Designing a minibinder for the head-tail joining protein

The target is the head-tail joining protein, with this sequence: MGIRDTMQPSFGKLFDTTFAELMTQFTGSYLGPGVYDPVSETTTGQPVTYTGRGVSTKFKRDQIDNDRILATDTLLIVLTNEVTDTPQAGHDIVARDLVTGLSTKYRVEGVVTDPARVHFQIQLRAT

The starting binder is: SKEEKKEEKKEKQQEVGKYILIMYGSLSVIEEYADLKDKKDKKEVDEIRKVVDELEKNIDPKKVKEAKKAAEFALKLLERILAKQ

In silico complex, binder last:
Amino acid sequence: MGIRDTMQPSFGKLFDTTFAELMTQFTGSYLGPGVYDPVSETTTGQPVTYTGRGVSTKFKRDQIDNDRILATDTLLIVLTNEVTDTPQAGHDIVARDLVTGLSTKYRVEGVVTDPARVHFQIQLRAT
Amino acid sequence: SKEEKKEEKKEKQQEVGKYILIMYGSLSVIEEYADLKDKKDKKEVDEIRKVVDELEKNIDPKKVKEAKKAAEFALKLLERILAKQ
């Protein structure tokens, strides 16, 4: 067993441990299709929730225009196989805030995915 | 079979995606919580940012080894920078 072989197993374990520690758990939610109530004459959406984990970070300076993307917006990066539904604009996401460390409710302002649909880039705005 | 090749391509793309997330996570910790005083460290952080930006544009299954090496470098850089804090 050489030095390289010993380091290879240790580095593999570091990857698995660090991946989990870099991830932020989150819960997403939205109102699904409505059910008409003839008594109240209203249509009420049904709550749908989902979960995932991803990396919270900041938008790059060249992406921030203080119009569509604010400096205070959070970028949540999620592998498509690490979330149980598809995040979309208008959804709510609850996750630990990058700066404060507190559980925070966000509105999804936008979602971008790569051409291979391997990851989502989710624009979050604290509400 | 074509199904096996398609599945292998997707698995490699997902592996590249995992390495991209490691790099973004490492950068997030460095940029939000570390005080970068060393010019070499700043330069290496910039290099990792450039690498991850290029990798994310098109998740290329042929770049698994490149992405892995970049993620390894990012983790080592993170560890080194945090040790200075």

All structures and outcomes here are computed, and none has been confirmed by experiment.

Step one puts threonine in place of both Ser26, in the binder's first helix, and Glu56, in its second. Ser26 grazes target Leu22, while Glu56 hydrogen-bonds to target Gln121. According to the prediction, the pair makes the binder much worse at holding the target, so it is dropped. Thr26 still only grazes, and Thr56 lies against target His119, perhaps too short to keep the hydrogen bond.

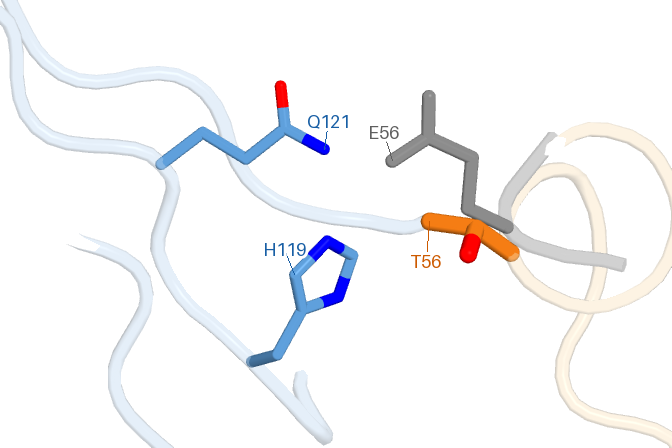
Threonine in place of Glu56 near target His119 and Gln121, with the old side chain gray, the new one orange and target residues blue. The close-ups each come from a single predicted structure, whose polar contacts are dashed; the text goes by what most predictions agree on, which may be fewer bonds.

Step two tries aspartate in place of Lys10, tyrosine in place of Gln13 and tryptophan in place of Tyr19, all in helix one. Lys10 hydrogen-bonds to the backbone of target Ala116 and Arg117, Gln13 brushes target Ala116 and Val118, and Tyr19 rests on target Phe15. The model suggests that affinity ends up far lower, and the changes are discarded. Tyr13 packs more closely, but Asp10 and Trp19 make no lasting contact, and binder Lys18 loses its salt bridge to target Asp16. Aspartate cannot donate hydrogen bonds to backbone carbonyls, which may contribute.

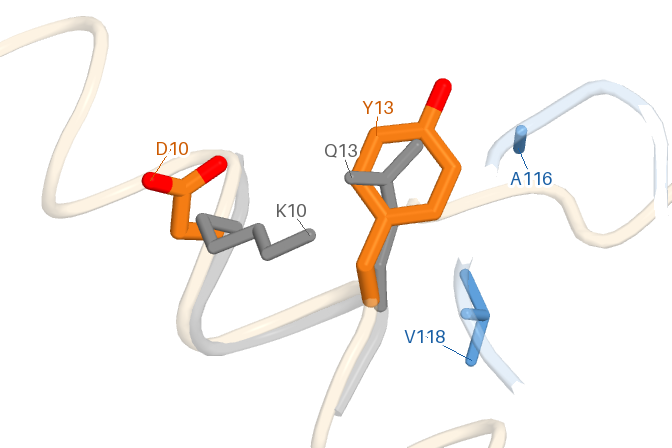
Tyrosine for Gln13 and aspartate for Lys10 near target Ala116 and Val118, with the old binder overlaid on the new pose.

Step three puts tyrosine in place of Arg49, which has no stable contact from helix two, and leucine in place of Glu72, which meets target Phe11 and Phe15 from helix three. Together they appear to favor binding in the model, and both enter the working design. Tyr49 lies against target Lys60, and Leu72 against target Phe15. A ring suits lysine's hydrocarbon stem and leucine suits an aromatic neighbor, so either could explain the gain.

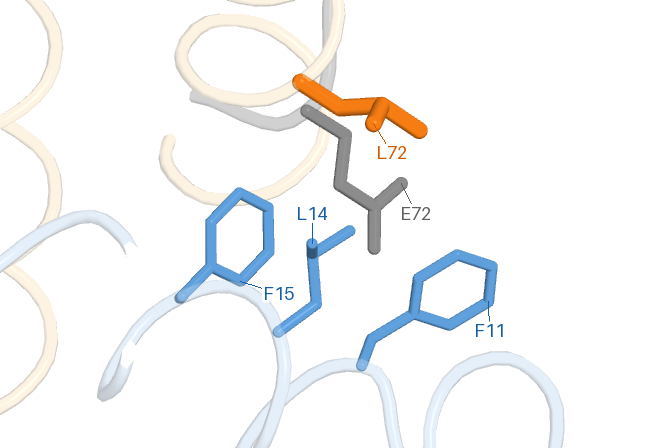
Leucine in place of Glu72 beside target Phe11, Leu14 and Phe15.

Step four tests arginine in place of Lys18 and leucine in place of Tyr24, both in helix one. Lys18 pairs with target Asp16 and leans on target Phe19, while Tyr24 covers target Ile77. The predicted effect on binding is strongly negative, so neither stays. All those contacts survive, and Arg18 even reaches target Leu79, leaving the drop unexplained.

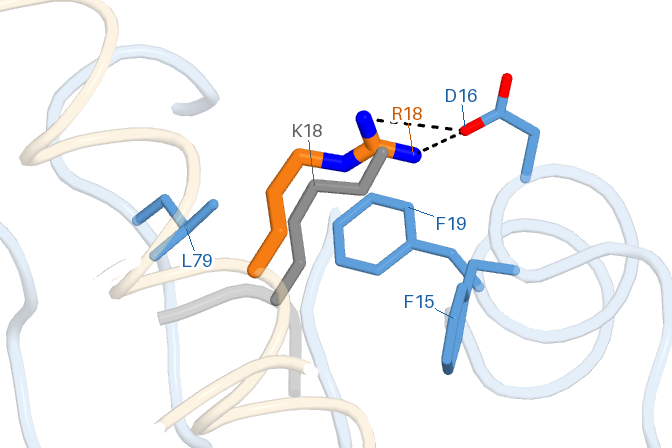
Arginine in place of Lys18 among target Phe15, Asp16, Phe19 and Leu79.

Step five brings leucine in place of Gln14, tryptophan in place of Tyr19 and histidine in place of the loop residue Ile59. Gln14, in helix one, skims target Asn81 and Val118; Tyr19 touches target Phe15; Ile59 sits against target Asp114 and Val118. Computed binding decreases, and the set is rejected. Leu14 packs more closely and His59 hydrogen-bonds to target Asp114 and His119, but the binder shifts. Its Trp19, Ile22, Lys68 and Ala71 all end up off target Phe15, which probably outweighs the new bonds.

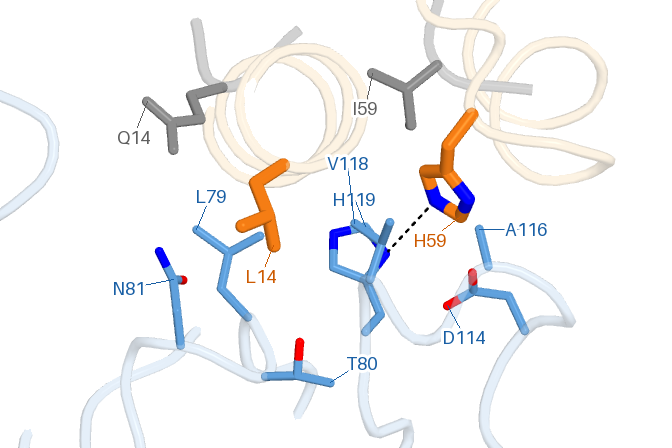
Histidine for Ile59 and leucine for Gln14 near target Asn81, Asp114, Val118 and His119.

Step six uses asparagine in place of Ser28, tyrosine in place of Lys68 and tryptophan in place of Leu72. Ser28, in helix one, hydrogen-bonds to the backbone of target Ser56 and touches target Thr57; the other two meet target Phe15 from helix three. The binder is predicted to hold the target less well, so the working design stands. Asn28 keeps the bond and both rings contact Phe15, but binder Tyr49 leaves target Lys60. The added bulk may disturb the fit elsewhere.

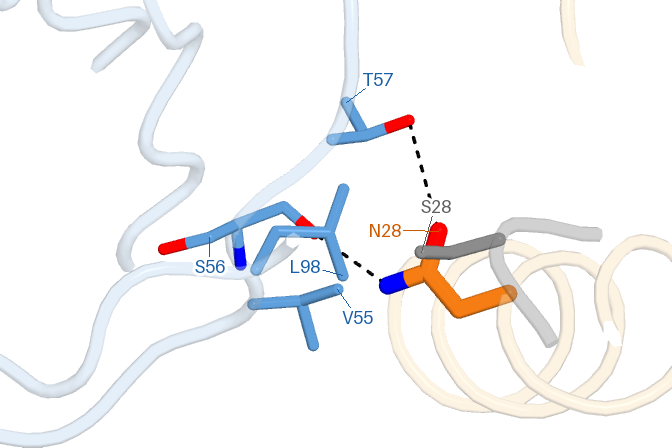
Asparagine in place of Ser28 near target Ser56, Thr57 and Leu98.

Step seven puts alanine in place of Glu4, arginine in place of Lys10 and glutamine in place of Glu32, all in helix one. Only Lys10 has a steady contact in the working design, with the backbone of target Ala116. Modelled affinity rises, and all three are carried forward. Arg10 bonds to the backbone of both target Ala116 and Arg117, Gln32 grazes target Leu98, and Ala4 stays clear. Arginine's several donors could help, though so could removing two negative charges.

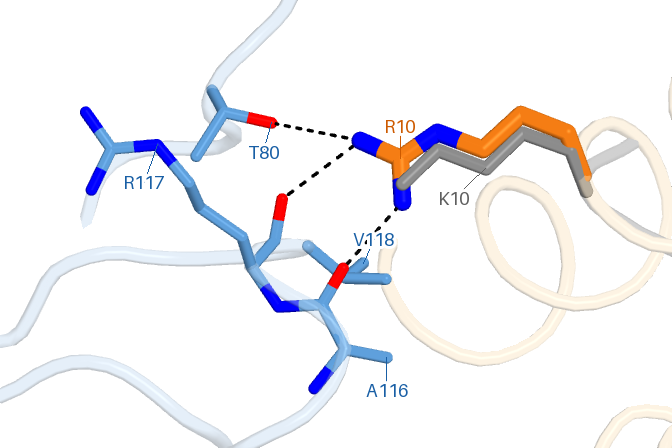
Arginine in place of Lys10 beside target Ala116, Arg117 and Val118.

Step eight tries isoleucine in place of Val45, threonine in place of Glu56 and methionine in place of Ile59. Val45, in helix two, has no regular partner; Glu56 bonds to target Gln121, and Ile59 contacts target Asp114 and Val118. The combination appears to disfavor binding in the model and is set aside. Ile45 adds no contact and Met59 keeps both partners, while Thr56 again trades the hydrogen bond for contact with target His119, a plausible cause.

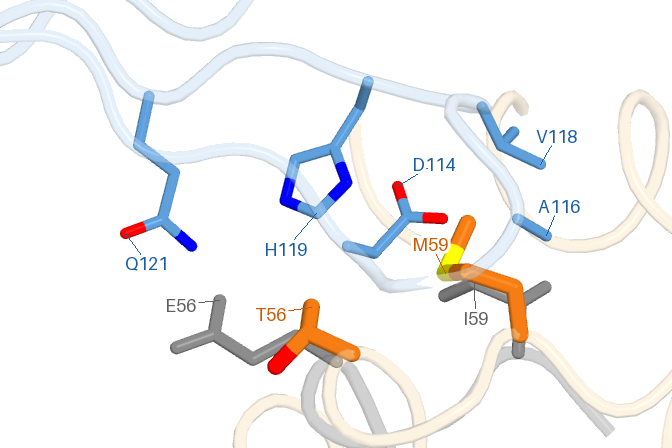
Methionine for Ile59 and threonine for Glu56 near target Asp114, Val118, His119 and Gln121.

Step nine repeats methionine in place of Ile59, alongside glutamine in place of Val29, which brushes target Leu22 from helix one. The predicted effect is about neutral, and the working design is unchanged. Gln29 remains peripheral, and Met59 adds target Ala116 to isoleucine's partners. Methionine seems tolerated, which strengthens the suspicion about Thr56.

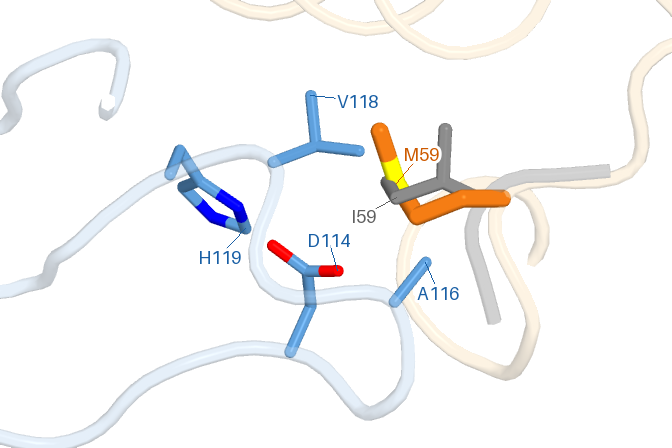
Methionine in place of Ile59 beside target Asp114, Ala116 and Val118.

Step ten puts leucine in place of Tyr24, over target Ile77, and alanine in place of neighboring Gly25, which just reaches target Leu22 and Val55. Computed binding falls sharply, and both are dropped. Leu24 keeps its partner and Ala25 presses on both of glycine's, but binder Lys18 loses its salt bridge. The extra methyl may crowd a close approach, although Leu24 has now featured in two large losses.

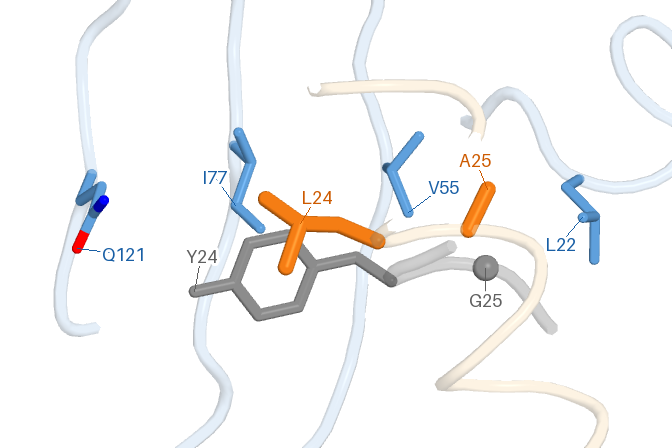
Leucine for Tyr24 and alanine for Gly25 near target Leu22, Val55 and Ile77.

Step eleven tests alanine in place of Glu7, isoleucine in place of Glu8 and arginine in place of Tyr24. The glutamates, early in helix one, lack steady contacts, while Tyr24 covers target Ile77. By the prediction, the binder holds the target about as well as before, and nothing is adopted. Ala7 and Ile8 stay clear, and Arg24 still covers Ile77, suggesting that a long side chain can substitute for the ring.

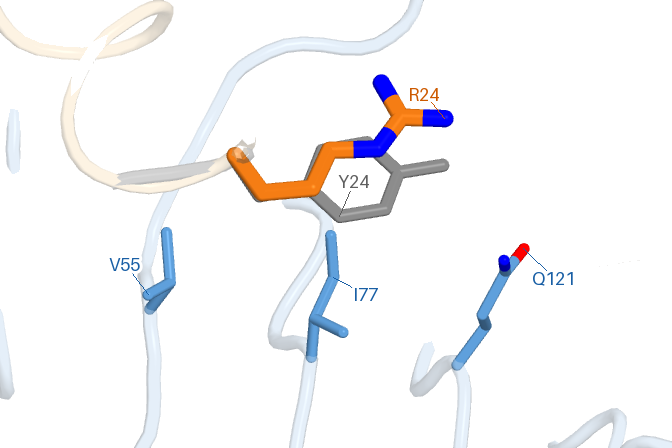
Arginine in place of Tyr24 near target Val55, Ile77 and Gln121.

Step twelve brings tyrosine in place of Gln14, phenylalanine in place of Leu21 and isoleucine in place of Leu72. Gln14 skims target Asn81 and Val118, and Leu72 now only grazes target Phe15. Leu21, in helix one, nestles among target Phe19, Met23, Val55, Ile77 and Leu79. The model suggests much lower affinity, so the set is discarded. Tyr14 bonds to target Thr80, Ile72 meets target Phe11, and Phe21 exchanges Leu79 for target Gly54. The binder's Lys18 salt bridge goes, as do its Tyr19 and Lys68 contacts with Phe15, perhaps because the larger rings displace the helix.

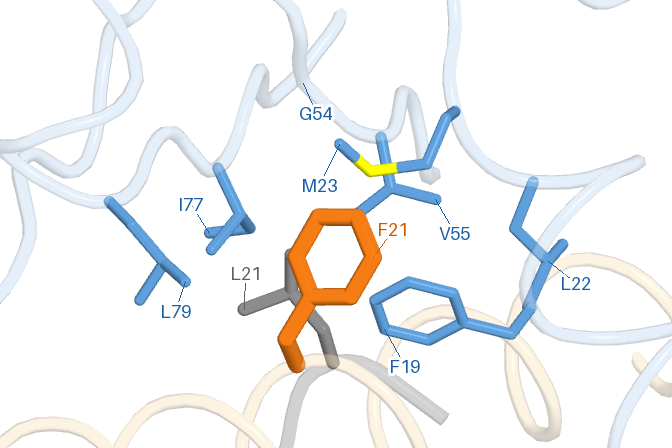
Phenylalanine in place of Leu21 among target Phe19, Met23, Val55, Ile77 and Leu79.

Step thirteen uses glutamate in place of Gln14, alanine in place of Gly17 and proline in place of Ser28. The first two lightly touch target Val118 from helix one, and Ser28 bonds to the backbone of target Ser56. Together they appear to weaken predicted binding and are not kept. Glu14 and Ala17 pack against Val118 and Pro28 against target Thr57 and Leu98, but binder Leu21 loses target Met23. Proline cannot donate the hydrogen bond and may also strain the helix.

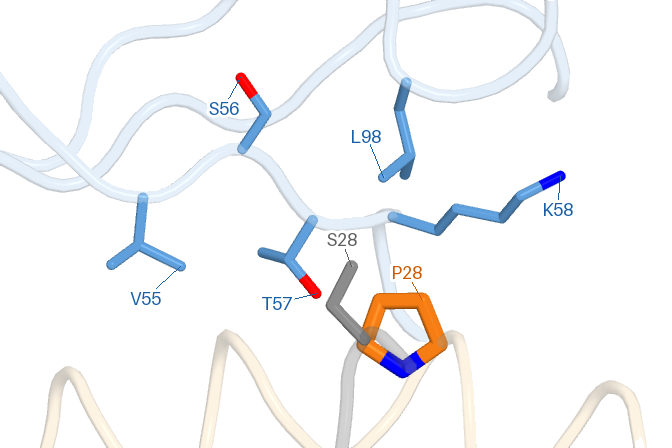
Proline in place of Ser28 near target Ser56, Thr57 and Leu98.

Step fourteen puts methionine in place of Lys18 and glycine in place of Ser28, the partners of target Asp16 and Ser56 respectively. The computed effect is strongly negative, so the working design stays. The binder adopts a different pose, with Met18 against target Ile77, Leu79 and His119, and Gly28 grazing target Arg61. The two lost polar links probably help set the helix's position.

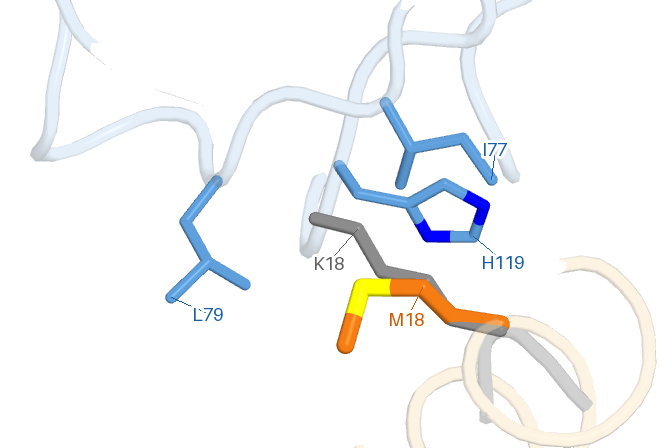
Methionine in place of Lys18 near target Ile77, Leu79 and His119, with the old binder overlaid on the new pose.

Step fifteen tries valine in place of Gln13, which brushes target Ala116 and Val118, and isoleucine in place of Gln32, which brushes target Leu98. Predicted binding drops steeply, and both are rejected. Val13 packs against Val118 and Ile32 against Leu98, but binder Arg10 loses its backbone hydrogen bonds. The added hydrophobic contact apparently does not repay that loss.

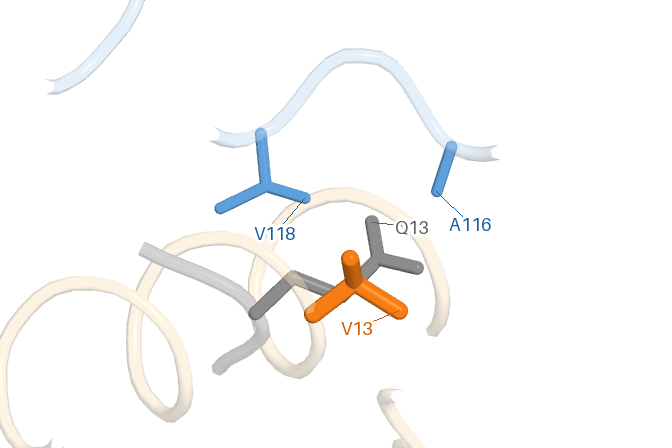
Valine in place of Gln13 beside target Ala116 and Val118.

Step sixteen puts alanine in place of Tyr24, over target Ile77, and valine in place of Leu75, which rests on target Phe15 and Thr18 from helix three. The prediction has the binder holding the target less well, and neither is kept. Ala24 only skims target Val55 and Ile77, and Val75 target Leu14 and Thr18. Both are probably too short to pack properly.

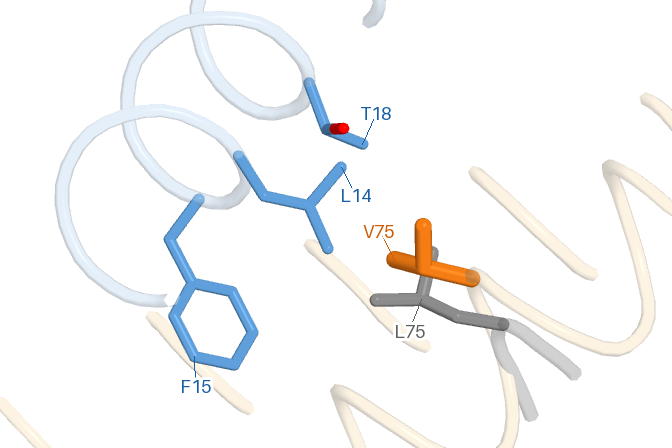
Valine in place of Leu75 near target Leu14, Phe15 and Thr18.

The best design comes from step seven and carries Ala4, Arg10, Gln32, Tyr49 and Leu72. It is predicted to bind far better than the start, with a confidently modelled interface. Its sequence is: SKEAKKEEKREKQQEVGKYILIMYGSLSVIEQYADLKDKKDKKEVDEIYKVVDELEKNIDPKKVKEAKKAALFALKLLERILAKQ

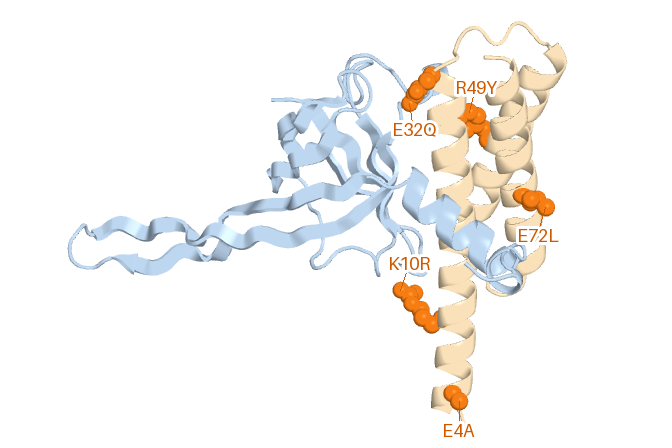
The final complex, with the target pale blue, the binder pale orange and side chains that differ from the start as orange spheres.

The predictions favor a hydrophobic center held in position by polar links, though changes always came in groups, so individual preferences are inferences. On the binder, that center is Leu21 in the hollow around target Phe19 and Val55, a long tyrosine or arginine at 24 over target Ile77, and Tyr19, Ile22, Lys68 and Leu75 around target Phe15. Isoleucine or methionine at 59 suits target Val118.

The favored polar links run from binder Arg10 and Ser28 to the target's backbone, from Lys18 to target Asp16, from Glu56 to target Gln121, and from Asp53, with Tyr49 packed nearby, to target Lys60. The predictions argue against shortening positions 24, 56 or 75, putting bulkier rings at 19 or 21, and gaining extra packing at the expense of these links or the cover over target Phe15.